The target is a FecR domain-containing protein from Pseudomonadota; proteins of this family are best known for relaying signals across the bacterial envelope, often to switch on iron uptake. The sequence here may be only one domain of it.

Target sequence: MSLDTQTAVDITFDATQRLLHLRAGEILVTTHPDRLNRPLRVQTEQGVIRPVGTRFSVRQEANACRVSVFAGAVDVRPREAGSDLRVTAGQTVRFDRLGVSPATPLPAGAGDWAHGVLRVERMPLAAFVEELNRYRRGWLRCDPQVGPLLISGAFQLRDTDLVLSAVSQALPVQVVYRTRYWVTLQPRAV

The site has two main parts. One is a helix running from Leu162 to Ala170, which shows the binder a largely apolar face of leucine, valine and alanine, with Gln169 as a polar exception. The other is a strand from Leu150 to Phe155, whose backbone can pair with a strand of the binder. Around them lie charged residues: Glu121, Arg122, Arg158 and Asp159.

The binder is a minibinder of 63 residues.

Starting design: MRVRVFLFRERIGPDRARWTFVRVFQLSPNEYSFFFLPPIDAPADDEEVERAFRRAQREAARQ

The predicted pose of the binder on its target:
């Protein structure tokens, strides 16, 4: 199991089941046989996900839960629904307490965070900076003047300072380290 | 469309560095696409890495 940044999960394994309670953030789960043959379950605010020999991710969003299946299948049961919906490999769904969205193909870059990569397409620099800051301590901010610049690519999260350096070299922005924990991106001085 | 190439060097030992080539495609005045090549662990003053970088720069300039 891999945890994305800012993730809270409670783990409860007992004689009858393996329970993961996802309270916030995102997890990537790869299931393997259990010696005690206990089912694995992921509980979210919106319901329960039951994997069927699978590799999948679960993200707790503000009012829904996103499930992406990379291999195998999962059964999703919204808290107030009477039945499961099976989600198979190559699909993603969102569900709330009442129901499950239509399945869509996996978005580009789904699950890449578990491999230390941030993949983005036409992302505003302001949003990109917010995503990067999830992998840093301190405060990383973007001046509104450069916020609308669009970035695409696959970025190694192992060294976010290298990422900031590459952005500074290629875009008309400069990275100012006011302290090691306070960093701003702003328009490049002439 | 403009293509630019950058070379980054991160020291990983006394005389060793991790070299990263980055190609950046400027698709419009406000849109940039980054392509990071796999890093190379090599001597911090490796002449072959520097020659490869200069060659890549010349090829990008022909765009």
């Amino acid at each position: 199991m891999s945890l994305d940044t800012q993730t809270a999960v409670d783990i409860t394994f007992d004689a009858t089941q393996r329970l993961l309670h996802l309270r916030a953030g995102e997890i990537l789960v790869t299931t393997h046989p259990d010696r005690l043959n206990r089912p694995l379950r992921v509980q979210t605010e919106q319901g329960v996900i039951r994997p069927v020999g699978t590799r999948f991710s679960v993200r707790q969003e503000a009012n829904a839960c996103r499930v992406s299946v990379f291999a195998g299948a999962v059964d999703v049961r919204p808290r107030e629904a009477g039945s499961d919906l099976r989600v198979t490999a190559g699909q993603t769904v969102r569900f709330d307490r009442l129901g499950v969205s239509p399945a869509t193909p996996l978005p580009a870059g789904a699950g890449d965070w578990a491999h230390g990569v941030l993949r983005v397409e036409r992302m505003p620099l302001a949003a990109f900076v917010e995503e990067l800051n999830r992998y840093r301590r301190g405060w990383l901010r973007c001046d509104p003047q450069v916020g609308p610049l669009l970035i695409s690519g696959a970025f190694q999260l192992r060294d976010t300072d290298l990422v900031l350096s590459a952005v500074s070299q290629a875009l008309p922005v400069q990275v100012v380290y006011r302290t090691r924990y306070w960093v701003t991106l702003q328009p490049r001085a002439v | 469309m403009r293509v630019r190439v950058f070379l980054f060097r991160e020291r990983i030992g006394p005389d060793r560095a991790r070299w990263t080539f980055v190609r950046v495609f400027q698709l419009s005045p406000n849109e940039y696409s980054f392509f990071f090549l796999p890093p190379i662990d090599a001597p911090a003053d490796d002449e072959e890495v520097e020659r490869a970088f200069r060659r890549a720069q010349r090829e990008a300039a022909r765009q």

Its third strand does much of the work. Tyr32 and Phe34 form backbone hydrogen bonds with the target strand, while their side chains, with Phe36, cover apolar target residues. Phe6 and Phe8 on the first strand reach the helix. Glu31 pairs with the target's Arg122, and Glu10 with its Arg158. Both the structures and the outcomes below are computed by a prediction model; they are reasonable estimates, not measurements.

The first candidate combines F6L, on the first strand, with F36R, on the third. Note on F6L and F36R: predicted binding goes down. Phe6 lies against the target's Gln169 and Ala170; Leu6 touches Gln169 and Ala166 instead. Phe36 covers Phe155 and Ala166, whereas Arg36 rests on Gln156. A likely reason is that a charged side chain suits this apolar patch poorly, though the pair cannot be separated. The starting design remains the best design so far.

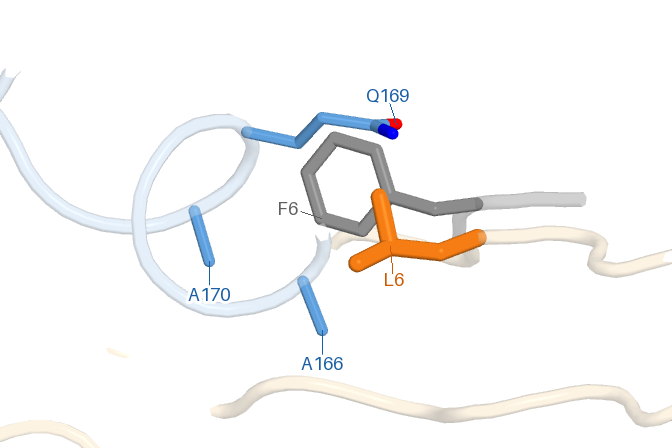
F6L, with the old side chain in gray, the new one in orange and the target's Ala166, Gln169 and Ala170 in blue. Only one of the repeated predictions is pictured each time, with dashes for its possible hydrogen bonds; only those that persist from model to model count as bonds in the text.

The next candidate carries F34Y, in the middle of the third strand. Carrying F34Y, the complex with the target is predicted to be less stable than the best design so far. Phe34 sits in the most enclosed part of the interface, among the target's Ile151, Phe155, Ala166, Val167, Ala170 and Leu171. Tyr34 cannot be placed there reliably. The added hydroxyl is probably unwelcome in such apolar surroundings. The mutation is dropped.

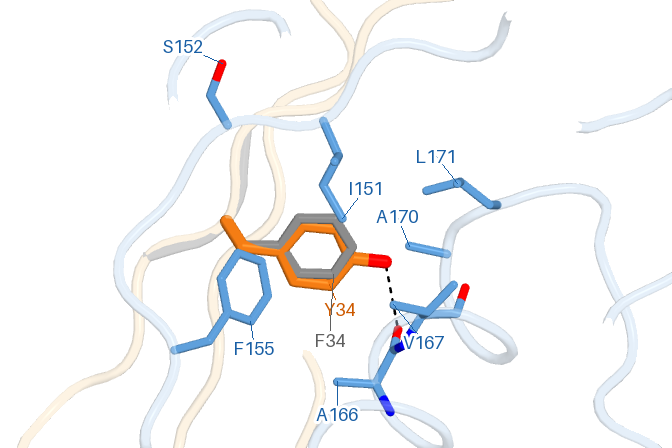
F34Y beside the target's Ile151, Phe155, Val167, Ala170 and Leu171.

Two residues along, a candidate tries F36H. With F36H, binding comes out weaker, by prediction, than for the best design so far. His36 gains a hydrogen bond to the backbone of the target's Ala154 and keeps Phe155, but gives up Ala166. The smaller, more polar ring presumably offers less apolar cover, and the new hydrogen bond does not make up for it. Phe36 stays.

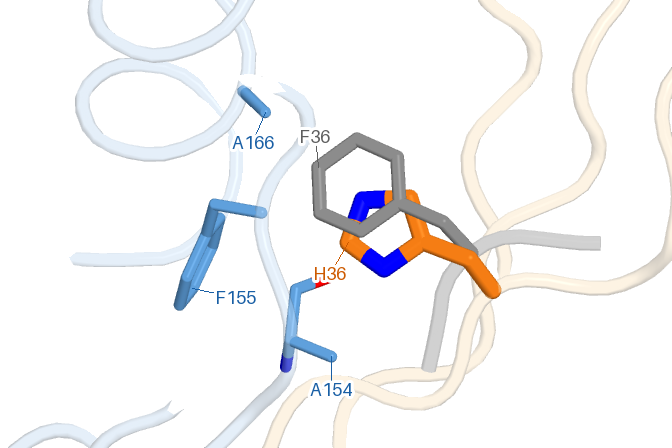
F36H with the target's Ala154, Phe155 and Ala166.

E31R reverses a charge at the start of the third strand. With the best design so far as the baseline, E31R lowers predicted affinity for the target. Glu31 makes a salt bridge with the target's Arg122 and also touches Leu150; Arg31 keeps only Leu150. The simplest inference is that a favorable charge pair is replaced by two positive charges in the same neighborhood. Glu31 is retained.

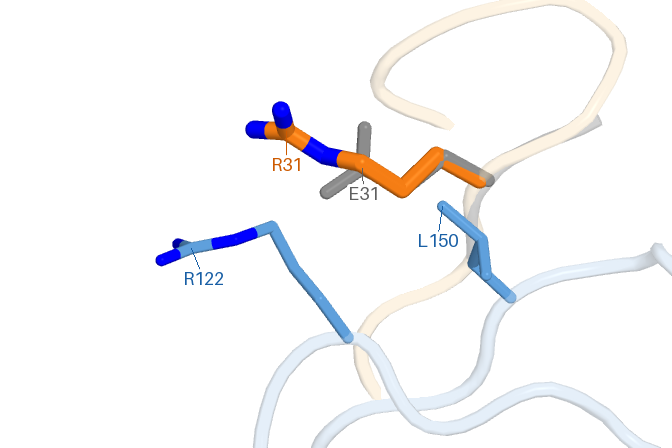
E31R with the target's Arg122 and Leu150.

Another candidate pairs F34Y with F36M. Note on F34Y and F36M: predicted binding goes down. Neither new side chain settles into a dependable position, so the contacts of both phenylalanines with the target's helix and strand are in doubt. The tyrosine hydroxyl may again be part of the problem, as it was when F34Y was tried alone, but the share due to Met36 cannot be told. Both phenylalanines stay.

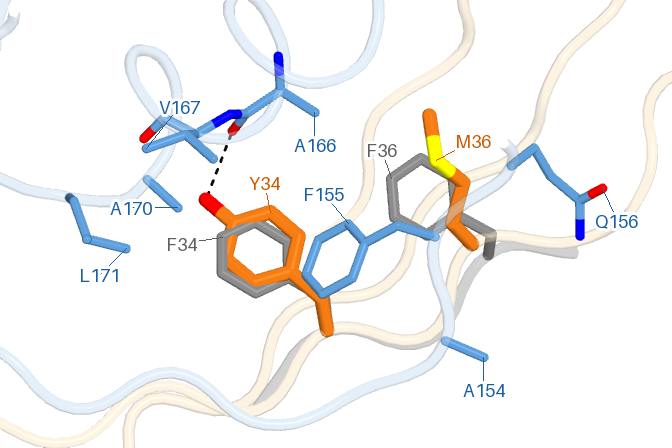
F34Y and F36M near the target's Phe155, Ala166, Val167, Ala170 and Leu171.

On the second strand, R18W replaces an arginine that lies near the target's Arg158, like charge facing like. Carrying R18W, the complex with the target is predicted to be less stable than the best design so far. The repulsion is gone, yet Trp18 makes only a glancing contact with Arg158, and Phe36 loses its contact with Ala166. These contacts do not really explain the result, since removing a like charge might have been expected to help. Arg18 stays.

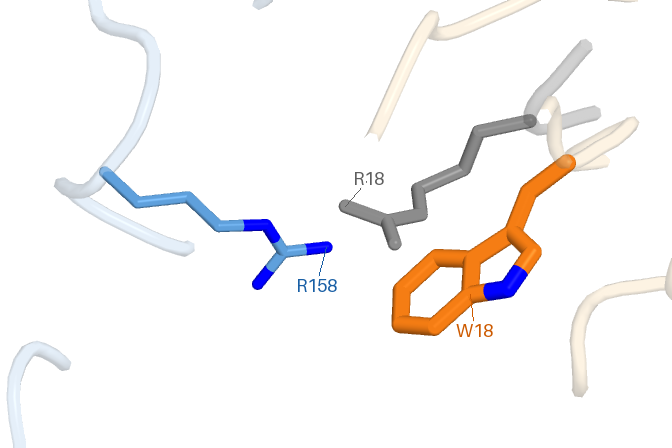
R18W with the target's Arg158.

Y32L tests the tyrosine at the edge of the helix. With Y32L, binding comes out far weaker, in the model, than for the best design so far. The side chain of Tyr32 covers the target's Ala170, Leu171 and Pro172, and its backbone pairs with Leu150 and Ser152. Leu32 has no trustworthy placement. Leucine is apolar too, so the loss probably reflects the size and flat aromatic face of tyrosine. Tyr32 is kept.

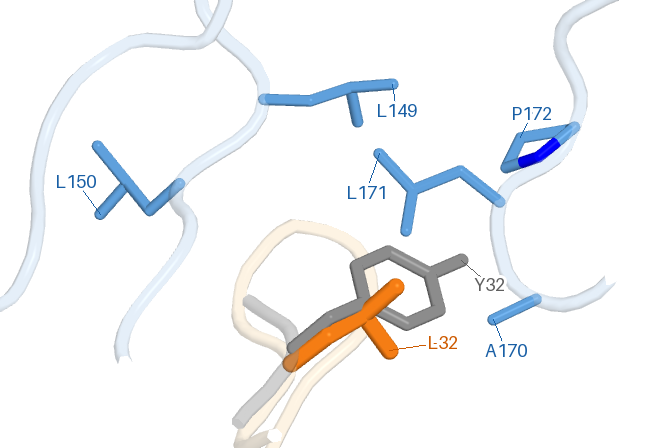
Y32L, laid onto the earlier design's pose, with the target's Leu150, Ala170, Leu171 and Pro172.

The following candidate joins E10G, on the first strand, to S33L, on the third. With the best design so far as the baseline, E10G and S33L together lower predicted affinity for the target by a wide margin. Glu10 forms a salt bridge with the target's Arg158, though it also sits near the like-charged Asp159; Ser33 only grazes Ser152. Neither replacement is placed with confidence. Glycine has no side chain with which to keep the charge pair, which may contribute, but the two effects cannot be divided. Neither mutation is carried forward.

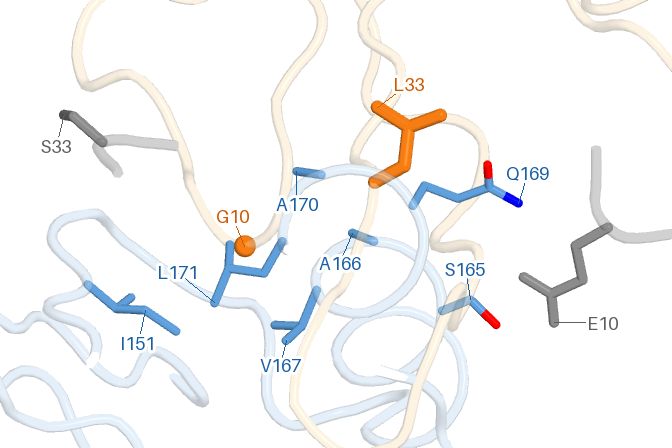
E10G and S33L, laid onto the earlier design's pose, with target residues including Ile151, Ala166, Gln169 and Ala170.

F6V returns to the first strand. Note on F6V: predicted binding goes down. Phe6 spans the target's Gln169 and Ala170, and Val6 has no settled position against them. Valine is much smaller than phenylalanine, so it likely leaves part of this surface uncovered. Phe6 stays.

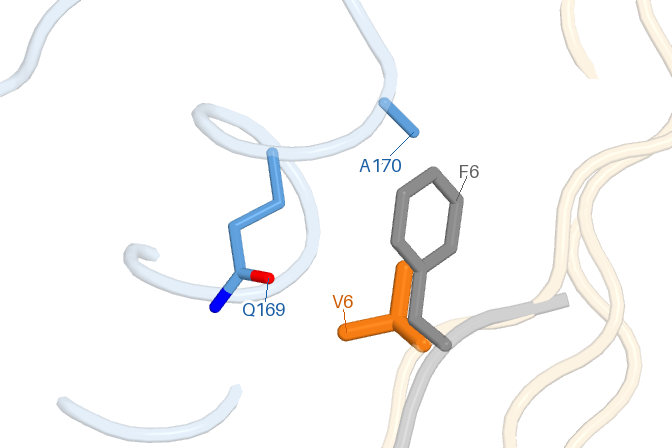
F6V with the target's Gln169 and Ala170.

E31I puts an apolar side chain where the glutamate meets Arg122. Carrying E31I, the complex with the target is predicted to be less stable than the best design so far. Ile31 is not modelled in a reliable position, and it has no charge to offer the target's arginine. Together with E31R, this suggests that the negative charge is what matters here. Glu31 stays.

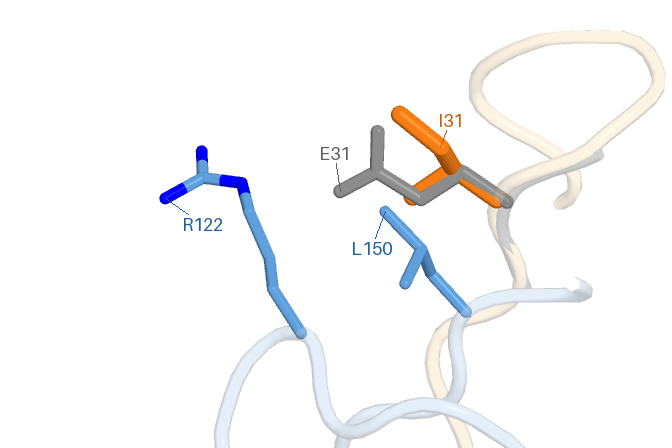
E31I with the target's Arg122 and Leu150.

D46S lies in a loop of the binder, away from the interface. With D46S, binding comes out stronger, by prediction, than for the best design so far. Neither Asp46 nor Ser46 makes a lasting contact with the target, and Phe36 even loses its touch on Ala166. The contacts therefore give no reason for the gain. D46S is carried forward, and this candidate becomes the best design so far.

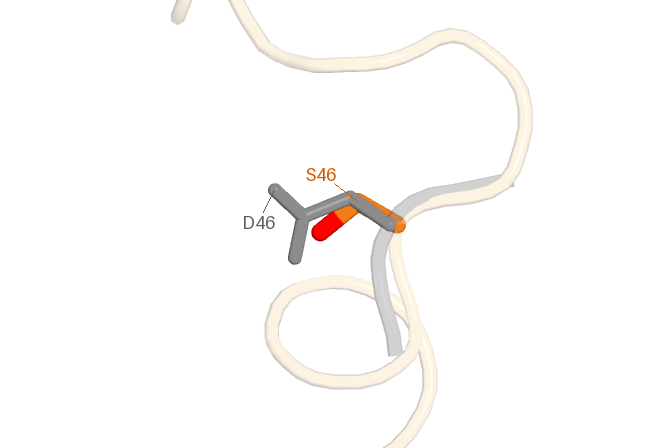
D46S, with the old binder laid onto the new pose and no target residue close enough to be drawn.

Built on D46S, the next candidate combines R18M with Y32H. With the best design so far as the baseline, R18M and Y32H together lower predicted affinity for the target sharply. Arg18 here lies near two target arginines, Arg59 and Arg158, while Tyr32 keeps its cover over Ala170, Leu171 and Pro172. Both new side chains are poorly defined. Histidine is smaller and more polar than tyrosine, which may weaken the apolar contact, but R18M could also play a part. Both are set aside.

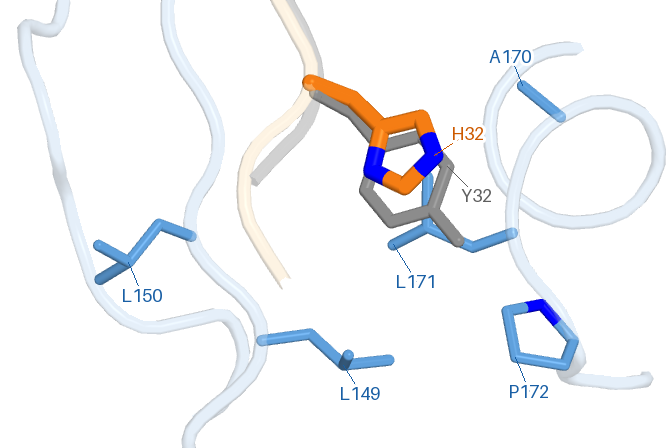
Y32H with the target's Leu150, Ala170, Leu171 and Pro172.

F6H places a polar ring against the helix. Note on F6H: predicted binding goes down. His6 touches Gln169 and forms a hydrogen bond with it, but no longer reaches Ala170, and the neighboring Arg4 loses its hydrogen bond to the backbone of Gln169. It seems that the polar gain does not repay the lost apolar contact. Phe6 remains.

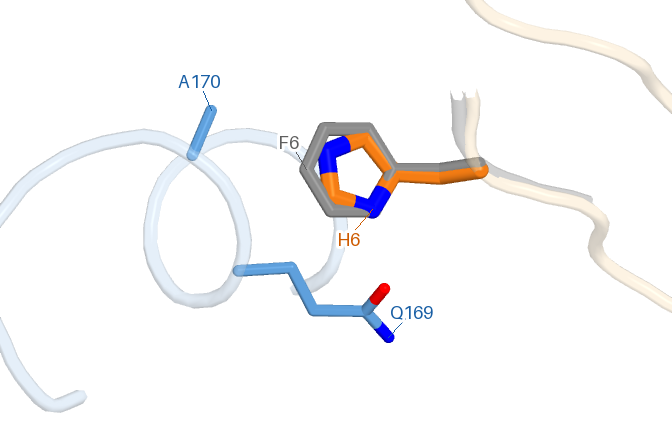
F6H with the target's Gln169 and Ala170.

R4W changes that same Arg4, near the end of the target's helix. Carrying R4W, the complex with the target is predicted to be much less stable than the best design so far. The side chain of Arg4 makes hydrogen bonds to the backbone of the target's Gln169 and Ala170. Trp4 has no dependable placement, and its bulky, mostly apolar side chain is a poor substitute for arginine's several hydrogen-bonding groups. Arg4 stays.

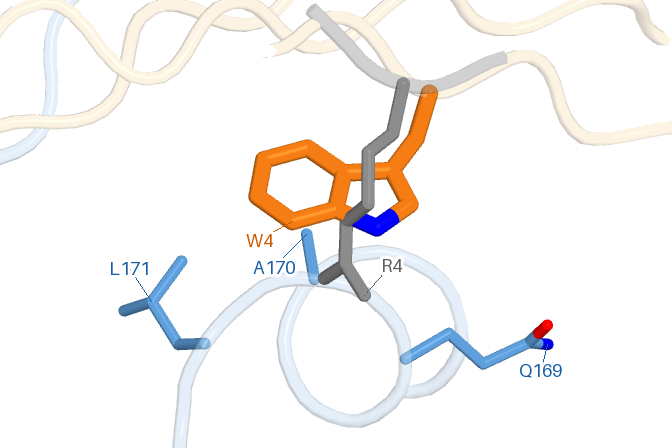
R4W with the target's Gln169, Ala170 and Leu171.

E10R reverses the charge on the first strand. With E10R, binding comes out stronger, in the model, than for the best design so far. Since D46S was adopted, Glu10 no longer shows its salt bridge with Arg158 and is left beside the like-charged Asp159. Arg10 forms a salt bridge with Asp159, so a repulsion probably becomes an attraction. Elsewhere, Thr20 gains contact with Leu162, and Phe36 regains Ala166. E10R joins D46S in the best design so far.

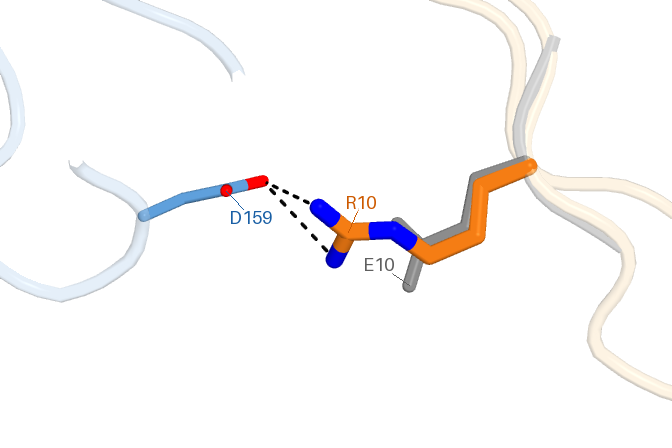
E10R, with the old binder laid onto the new pose, and the target's Asp159.

Y32S cuts the tyrosine down to a small polar residue. With the best design so far as the baseline, Y32S lowers predicted affinity for the target by a large amount. Ser32 keeps the backbone hydrogen bonds with Leu150 and Ser152 and adds one from its side chain to the backbone of Ala170, yet of the apolar residues it covers only Leu171. Backbone pairing alone evidently does not suffice in the model; the lost aromatic surface is the likely cost. Tyr32 stays.

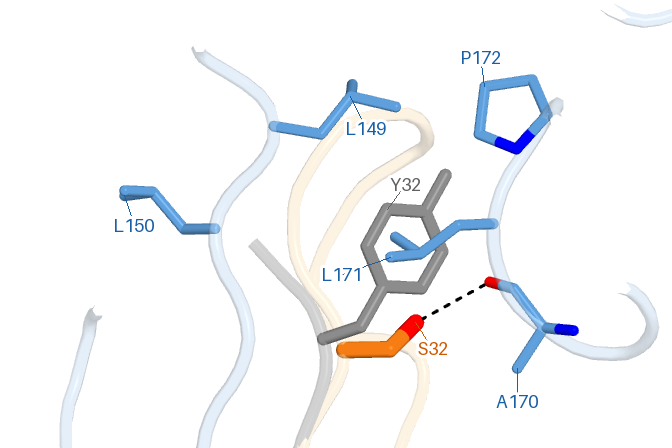
Y32S with the target's Leu150, Ala170, Leu171 and Pro172.

The next candidate combines R23W, on the second strand, with S33R, on the third. Note on R23W and S33R: predicted binding goes up. Position 23 has no lasting target contact before or after. At position 33, Ser33 only brushes the target's Ser152, while Arg33 lies against it and forms a salt bridge with Glu121. That new charge pair is a plausible source of the gain, but R23W was never tried alone, so its share is unknown. Both mutations are carried forward.

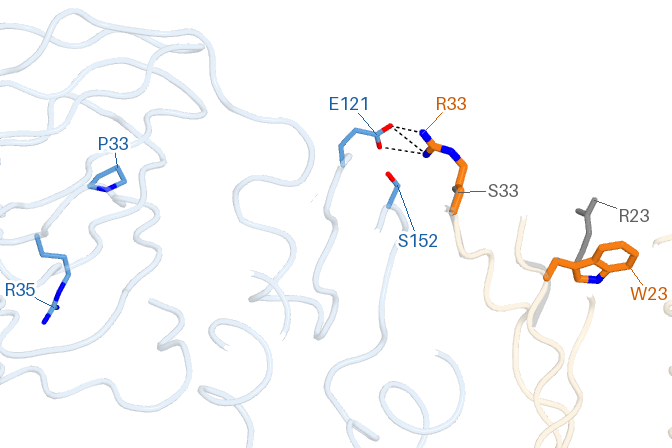
S33R and R23W, with the target's Pro33, Arg35, Glu121 and Ser152.

This last candidate is the best overall. It carries D46S, E10R, R23W and S33R, is predicted to bind far better than the starting design, and has a confidently modelled interface.

Final design: MRVRVFLFRRRIGPDRARWTFVWVFQLSPNEYRFFFLPPIDAPADSEEVERAFRRAQREAARQ

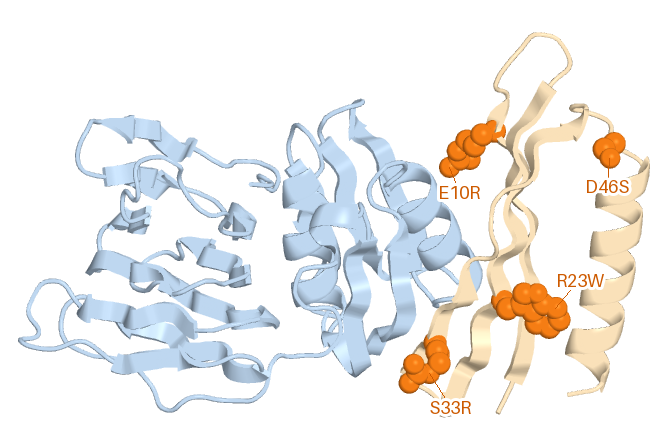
The whole final complex, with the target in pale blue, the binder in pale orange and the side chains that differ from the start as orange spheres.

What does this target want from a binder? The predictions favor a strand that pairs with the target's Leu150 to Ser152 and carries large aromatic side chains toward the helix. Tyr32 appears the most demanding: leucine and serine each cost a great deal, as did histidine alongside R18M. Position 34 favors phenylalanine, without even an added hydroxyl. Position 36 also favors phenylalanine over histidine, and probably over arginine and methionine, which were tried only in company. At position 6, valine and histidine each fall short of phenylalanine, and leucine did so together with F36R.

Around this apolar core, the predictions favor charges that match the target's. Glu31 suits Arg122, Arg10 suits Asp159, and Arg33 probably suits Glu121, while Arg4 serves through hydrogen bonds to the helix backbone. What to avoid is shrinking the aromatic residues, putting polar groups into the apolar pocket, or giving up a charge pair without a replacement. Some results stay open: the gain from D46S and the loss from R18W have no clear explanation in the contacts, and the part played by R23W is untested.